Client: The target is an RNase H-like HicB family nuclease from Actinomycetes, possibly just one domain of it: MQQEVTVPYTVEQDEDGIWNAHAQLRPGVGANGSGDTPDEAVEDLRESLTGLVEAFGVPRQITITVETP

The starting binder is this nanobody: QVQLAESGGGLVQPGGSLRLSCSASGGDIDGIQLGWYRQAPGKQRELVASIIDVGKKITNYADSVKGRFTISRDNVEKRVYLEMNNLKPEDTAVYYCNALSRDDEYWGQGTQVTVSS

Here is the predicted structure of the unmutated complex.
Amino acid sequence: MQQEVTVPYTVEQDEDGIWNAHAQLRPGVGANGSGDTPDEAVEDLRESLTGLVEAFGVPRQITITVETP
Amino acid sequence: QVQLAESGGGLVQPGGSLRLSCSASGGDIDGIQLGWYRQAPGKQRELVASIIDVGKKITNYADSVKGRFTISRDNVEKRVYLEMNNLKPEDTAVYYCNALSRDDEYWGQGTQVTVSS
């Protein structure tokens, strides 16, 4: 059975121009991705995150509604 | 249950190198994250490096050690290593081996690393 999981992430460009994405599943457990573009870094991260969630379980989540400008 | 034992700590001059080793026993380490934490006197224990194989090898390093330290694991011998190069006085701490799974966390007793100027 497949489950969709949403995980917050960051992506930043380093000093060499490489894009680095990062997501933490829980304290001390995180994954990284890298690429020549932000989208490539996020796709690389997606592969690693899939493995982590399967190993550590789906994190608890809450959905909220906020007003945005 | 996993039991962890560290070795390889010691006294080294700035710029020197050390290799820490940790043996794991008493359980299967497949799918378990292995890592190294350190704690200097008066400071909180911090992650130094971690490694897990979940179809893809995932490593993480503290910013302060990137490019100087390398974590690796040997699944056949059930060991995790930390190669420490270009050591600095601020690397002085007790280093702990760590194993982390979905529901459990295990620690070694620690090994002292002292970098003396």
């Amino acid at each position: 059975m497949q489950q969709e999981v949403t995980v917050p992430y960051t992506v930043e460009q380093d000093e060499d121009g490489i894009w680095n994405a990062h997501a933490q599943l829980r304290p001390g457990v995180g994954a990284n991705g890298s690429g020549d573009t932000p989208d490539e870094a996020v796709e690389d991260l997606r592969e690693s995150l899939t493995g982590l969630v399967e190993a550590f379980g789906v994190p608890r989540q809450i959905t909220i509604t906020v007003e945005t400008p | 249950q996993v039991q962890l034992a560290e070795s390889g700590g010691g006294l080294v001059q700035p710029g020197g190198s050390l290799r820490l080793s940790c043996s794991a026993s008493g359980g299967d380490i497949d799918g378990i994250q292995l890592g190294w934490y350190r704690q200097a006197p008066g400071k909180q224990r911090e992650l130094v490096a971690s490694i897990i194989d979940v179809g893809k090898k995932i490593t993480n390093y503290a910013d302060s050690v990137k490019g100087r330290f390398t974590i690796s694991r040997d699944n056949v011998e059930k060991r995790v290593y930390l190669e420490m190069n270009n050591l600095k006085p601020e690397d002085t701490a007790v280093y702990y081996c760590n194993a982390l799974s979905r529901d459990d966390e295990y620690w070694g007793q620690g090994t002292q690393v002292t970098v003396s100027s």

How does it sit on the target?

Consultant: Every structure and binding effect here is computed, not measured. Numbering runs sequentially along each chain, with no antibody scheme.

The binder's CDR2 lies against a target helix. Its I52 rests on target L52 and F56, V54 on G51, and I58 on S48, L52 and the neighbouring strand's A31. Binder K56 forms a salt bridge with D44, while T59 and framework N60 hydrogen-bond to that strand. From CDR1 and CDR3, binder Q33, L100 and R102 gather around target F56.

Client: Imagine a first step that swaps only L to D at position 100. How would affinity compare?

Consultant: Predicted affinity is lower, so the starting design remains the incumbent, our best so far. Aspartate still touches target F56 and adds a salt bridge with target R26. That apparently fails to repay the cost of replacing a hydrophobic side chain with a charge beside an aromatic ring.

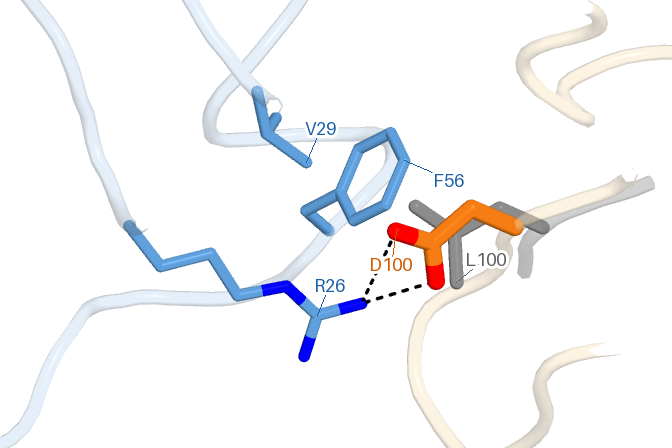
L to D at position 100, with the old side chain gray, the new one orange, and target R26, V29 and F56 blue. Each close-up shows one of several predicted models, with close polar atoms joined by dashes; the discussion ignores those that don't recur across predictions.

Client: What is the expected affinity change for K to R at position 56?

Consultant: An increase, making this the incumbent. Arginine keeps lysine's salt bridge with target D44 and hydrogen bond to S48. It adds a salt bridge with E47, a hydrogen bond to the D44 backbone, and packing against E47 and S48. Its broad, charged tip seems well suited to spanning acids one helical turn apart.

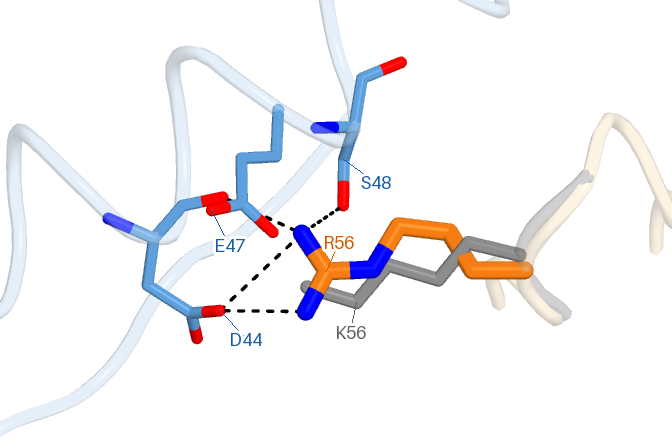
K to R at position 56, with target D44, E47 and S48.

Client: Is binding lower or higher after S to P at position 50?

Consultant: Far lower, by prediction. Serine only grazes target G28, and the proline variant cannot be placed reliably, so contacts don't explain the loss. Proline may distort the binder strand leading into CDR2.

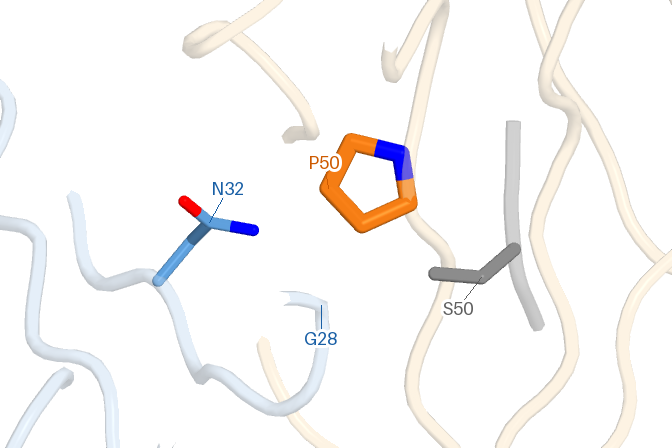
S to P at position 50, with target G28 and N32.

Client: What's the verdict on R to T at position 56?

Consultant: Unfavourable, with weaker predicted binding. The salt bridges to target D44 and E47 disappear, leaving a faint touch on S48. Threonine is uncharged and probably too short to reach the acids.

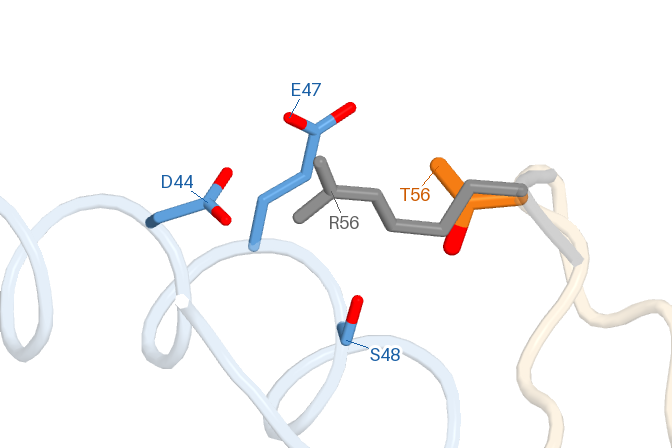
R to T at position 56, with target D44, E47 and S48.

Client: Is the binder worse than the incumbent after I to W at position 52?

Consultant: Yes, it is predicted to bind much worse. Isoleucine fits against target L52 and F56, whereas tryptophan yields no dependable binding arrangement. Both are hydrophobic, so the likely trouble is that the large ring lacks room.

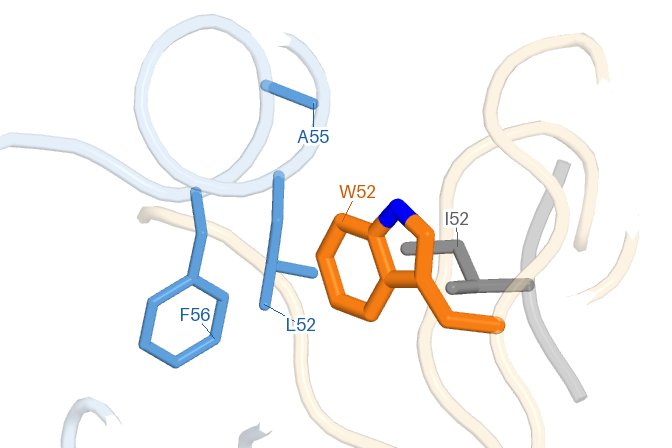
I to W at position 52, with target L52, A55 and F56.

Client: Judge K to V at position 57: does binding drop?

Consultant: No, it holds about steady in the prediction, and the incumbent keeps its lysine. Neither side chain makes lasting contact with the target, which may be why losing the charge matters so little.

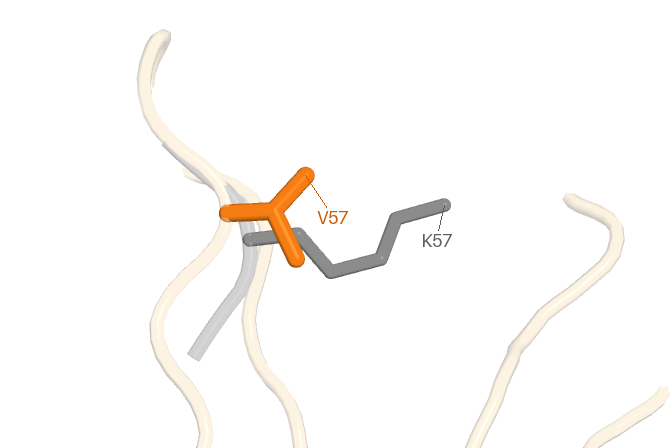
K to V at position 57, with no target residue near enough to be drawn.

Client: Imagine the incumbent with only R to S at position 56. How would its affinity compare?

Consultant: Its computed affinity is much lower. Serine has neither the length nor the charge to replace arginine at target D44 and E47, and no trustworthy pose emerges. The contacts don't show why the penalty exceeds threonine's.

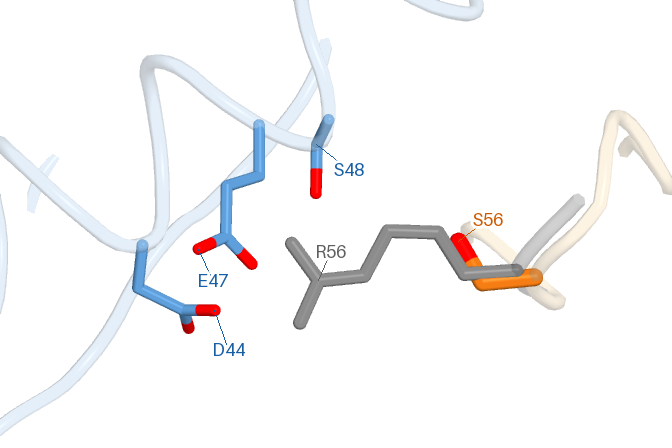
R to S at position 56, with target D44, E47 and S48.

Client: What affinity change is expected from V to L at position 54?

Consultant: An increase, and the swap joins R56 in the incumbent. Valine rests on target G51, while the longer leucine also reaches A55. These small residues leave a shallow stretch of helix that leucine plausibly covers better.

Other contacts shift too. Binder T59 now pairs backbone to backbone with target N32, and binder N60 gains a hydrogen bond to H22 and packing against G30. Binder I52 loses its packing with target L52, as does R56 with target S48.

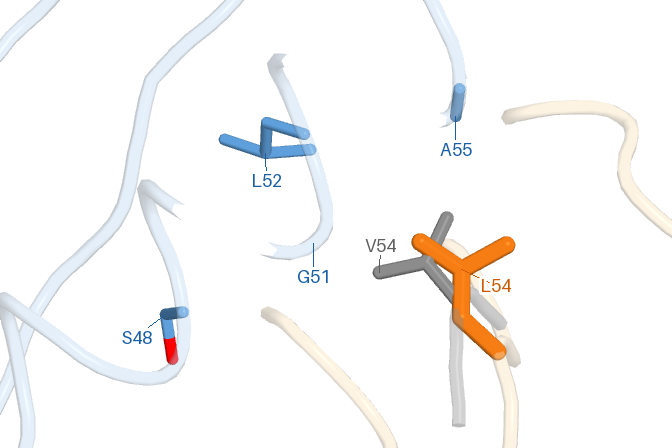
V to L at position 54, with target S48, G51, L52 and A55.

Client: Is binding lower or higher after L to Q at position 54?

Consultant: Higher, as modelled, so glutamine is carried forward. It keeps target G51 and A55 and also lies against E54, while binder I58 trades target A31 for G51. Reach seems to count here, and a polar tip may suit the neighbouring glutamate better than leucine's methyl groups do.

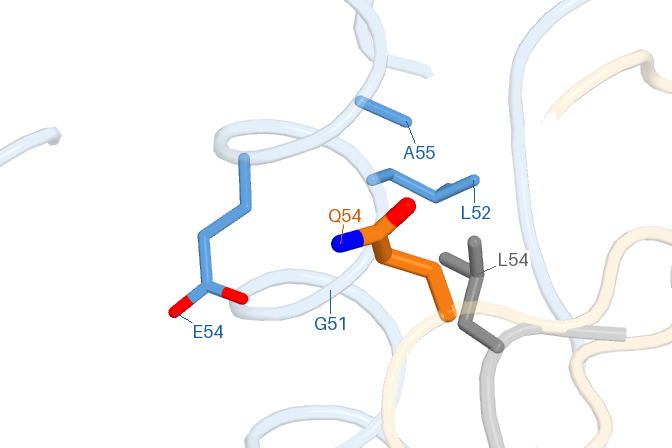
L to Q at position 54, with target G51, L52, E54 and A55.

Client: What's the verdict on R to A at position 102?

Consultant: Strongly unfavourable, with far weaker predicted binding. Arginine hydrogen-bonds to the backbone of target E54 and A55 and leans on F56, apparently capping the end of the helix. Alanine's methyl group cannot supply such bonds, and the variant's placement becomes uncertain.

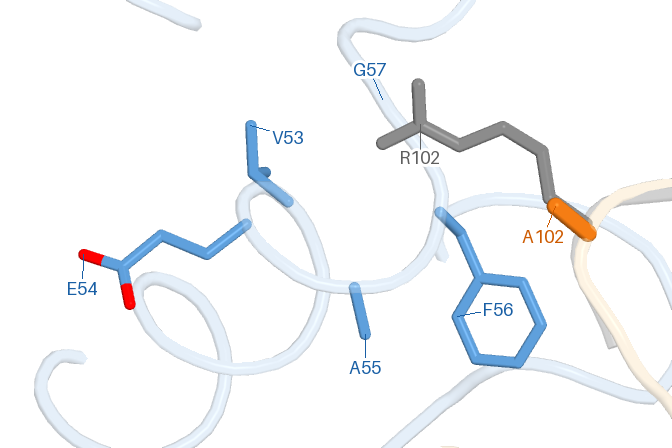
R to A at position 102, laid onto the earlier design's pose, with target E54, A55 and F56.

Client: Is the binder worse after S to T at position 101?

Consultant: No, it is expected to bind about the same, and serine stays. In the incumbent, serine only brushes target F56, and threonine brushes both F56 and R26. The extra methyl group seems to be tolerated without adding anything useful.

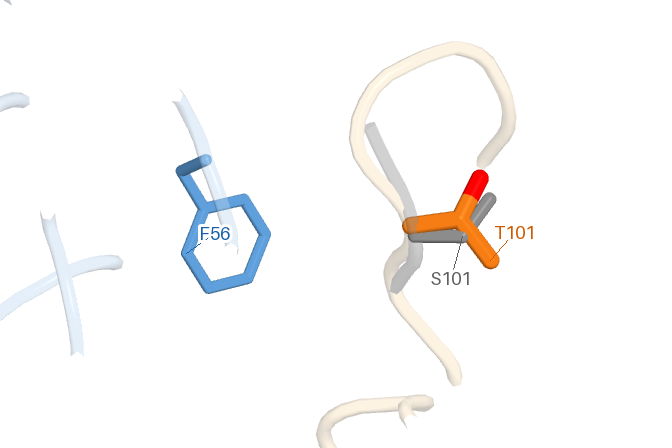
S to T at position 101, with target F56.

Client: Judge I to R at position 58: does binding drop?

Consultant: Yes, predicted binding drops sharply. Isoleucine nestles against target S48, G51 and L52, and with arginine there is no convincing complex. A long, charged side chain is probably hard to accommodate on this close-fitting, largely nonpolar patch.

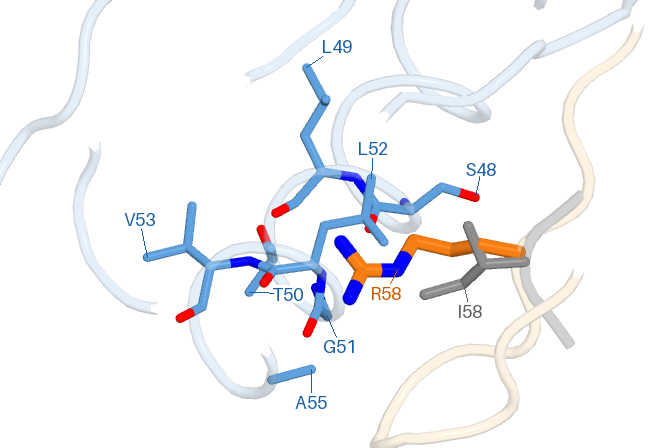
I to R at position 58, laid onto the earlier design's pose, with target S48, G51 and L52.

Client: Suppose a step changes only R to Y at position 56. How would affinity compare with the incumbent's?

Consultant: It is predicted to be lower. Tyrosine hydrogen-bonds to the backbone of target E47, but the salt bridges with D44 and E47 are gone, and binder Q54 loses its contact with target E54. Length without positive charge appears insufficient.

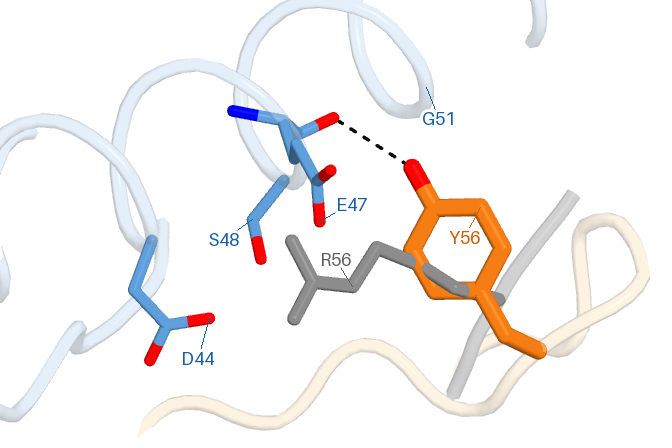
R to Y at position 56, with target D44, E47, S48 and G51.

Client: What is the expected affinity change for S to E at position 50?

Consultant: A large decrease. Serine's slight contact with target G28 explains little, and the glutamate variant has no reliable pose to inspect. Taken with proline, this suggests a site that needs a small residue able to preserve the local backbone.

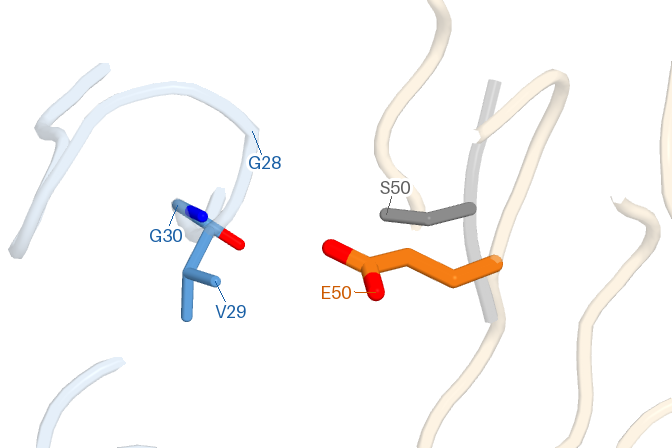
S to E at position 50, with target G28, V29 and G30.

Client: Is binding lower or higher after I to T at position 58?

Consultant: Much lower in the prediction, with no well-defined placement. Threonine is branched like isoleucine but shorter and polar, so it probably cannot provide the same hydrophobic cover over target S48, G51 and L52.

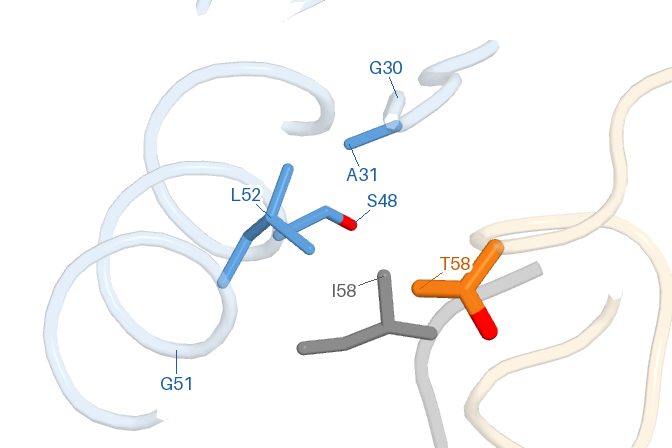
I to T at position 58, with target A31, S48, G51 and L52.

Client: What's the verdict on S to G at position 101?

Consultant: Very unfavourable: computed binding is far weaker, and the pose is uncertain. Serine's glancing touch on target F56 doesn't account for that. Since threonine is tolerated, glycine may make CDR3 too flexible to hold binder L100 and R102 in place.

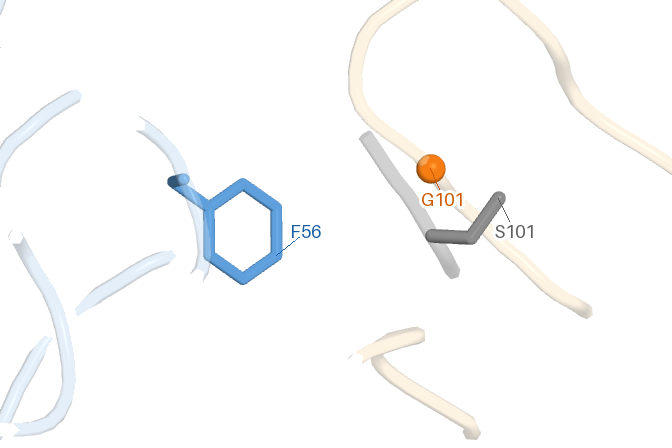
S to G at position 101, with target F56.

Client: Is the binder worse than the incumbent after I to Y at position 58?

Consultant: Yes, it is predicted to bind far worse, with no credible fit to the target. The ring is probably too bulky for isoleucine's place against target S48, G51 and L52. Together with arginine and threonine, it points to a need for both a particular size and a nonpolar surface.

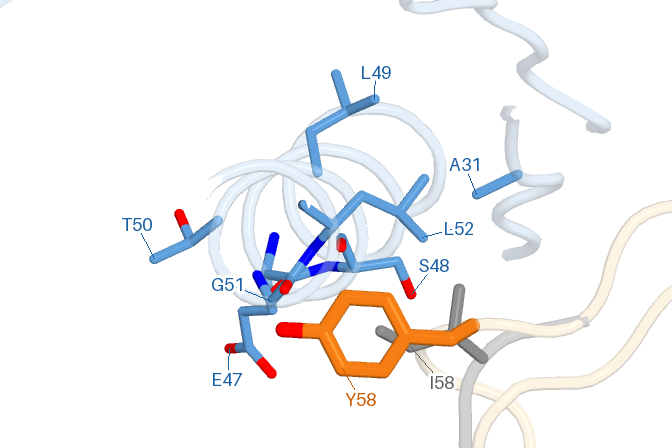
I to Y at position 58, laid onto the earlier design's pose, with target A31, S48, G51 and L52.

Client: Which design comes out best overall?

Consultant: The one carrying K to R at position 56 and V to Q at position 54, the latter reached through leucine. It is predicted to bind far better than the start, and its interface is modelled with confidence. Its sequence is: QVQLAESGGGLVQPGGSLRLSCSASGGDIDGIQLGWYRQAPGKQRELVASIIDQGRKITNYADSVKGRFTISRDNVEKRVYLEMNNLKPEDTAVYYCNALSRDDEYWGQGTQVTVSS

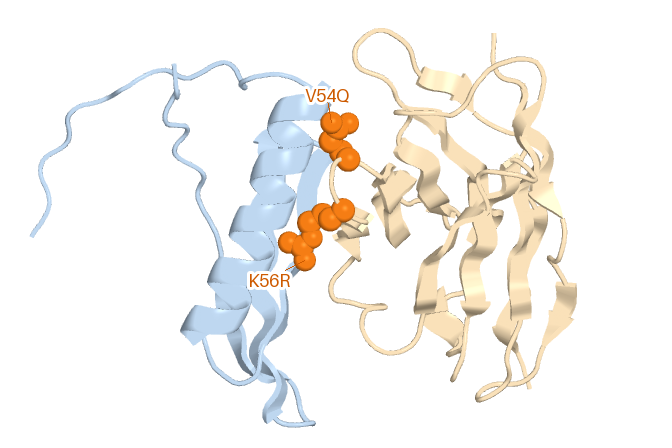
The whole final complex, with the target pale blue, the binder pale orange, and the changed side chains Q54 and R56 as orange spheres.

Client: So what does this target want from a binder?

Consultant: The predictions favour a binder that matches the changing chemistry along the target helix. At the acidic end, binder position 56 does best with arginine, long and positive, bridging D44 and E47. In the middle, they favour isoleucine at binder position 58 and, at 54, a glutamine reaching across target G51, E54 and A55. At the far end, binder Q33, I52, L100 and R102 surround target F56, with R102 also bonding to the helix backbone.

Beside the helix, binder T59, N60, Y61 and K66 engage the target's strands around N32, though no swap tests their importance.

The predictions argue against uncharged residues at binder position 56, bulky or polar ones at 58, tryptophan at 52, aspartate at 100 and alanine at 102. Positions 57 and 101 accept valine and threonine respectively, without gain. Yet light contact does not make a position free to change: the predictions favour keeping serine at 50 and avoiding glycine at 101.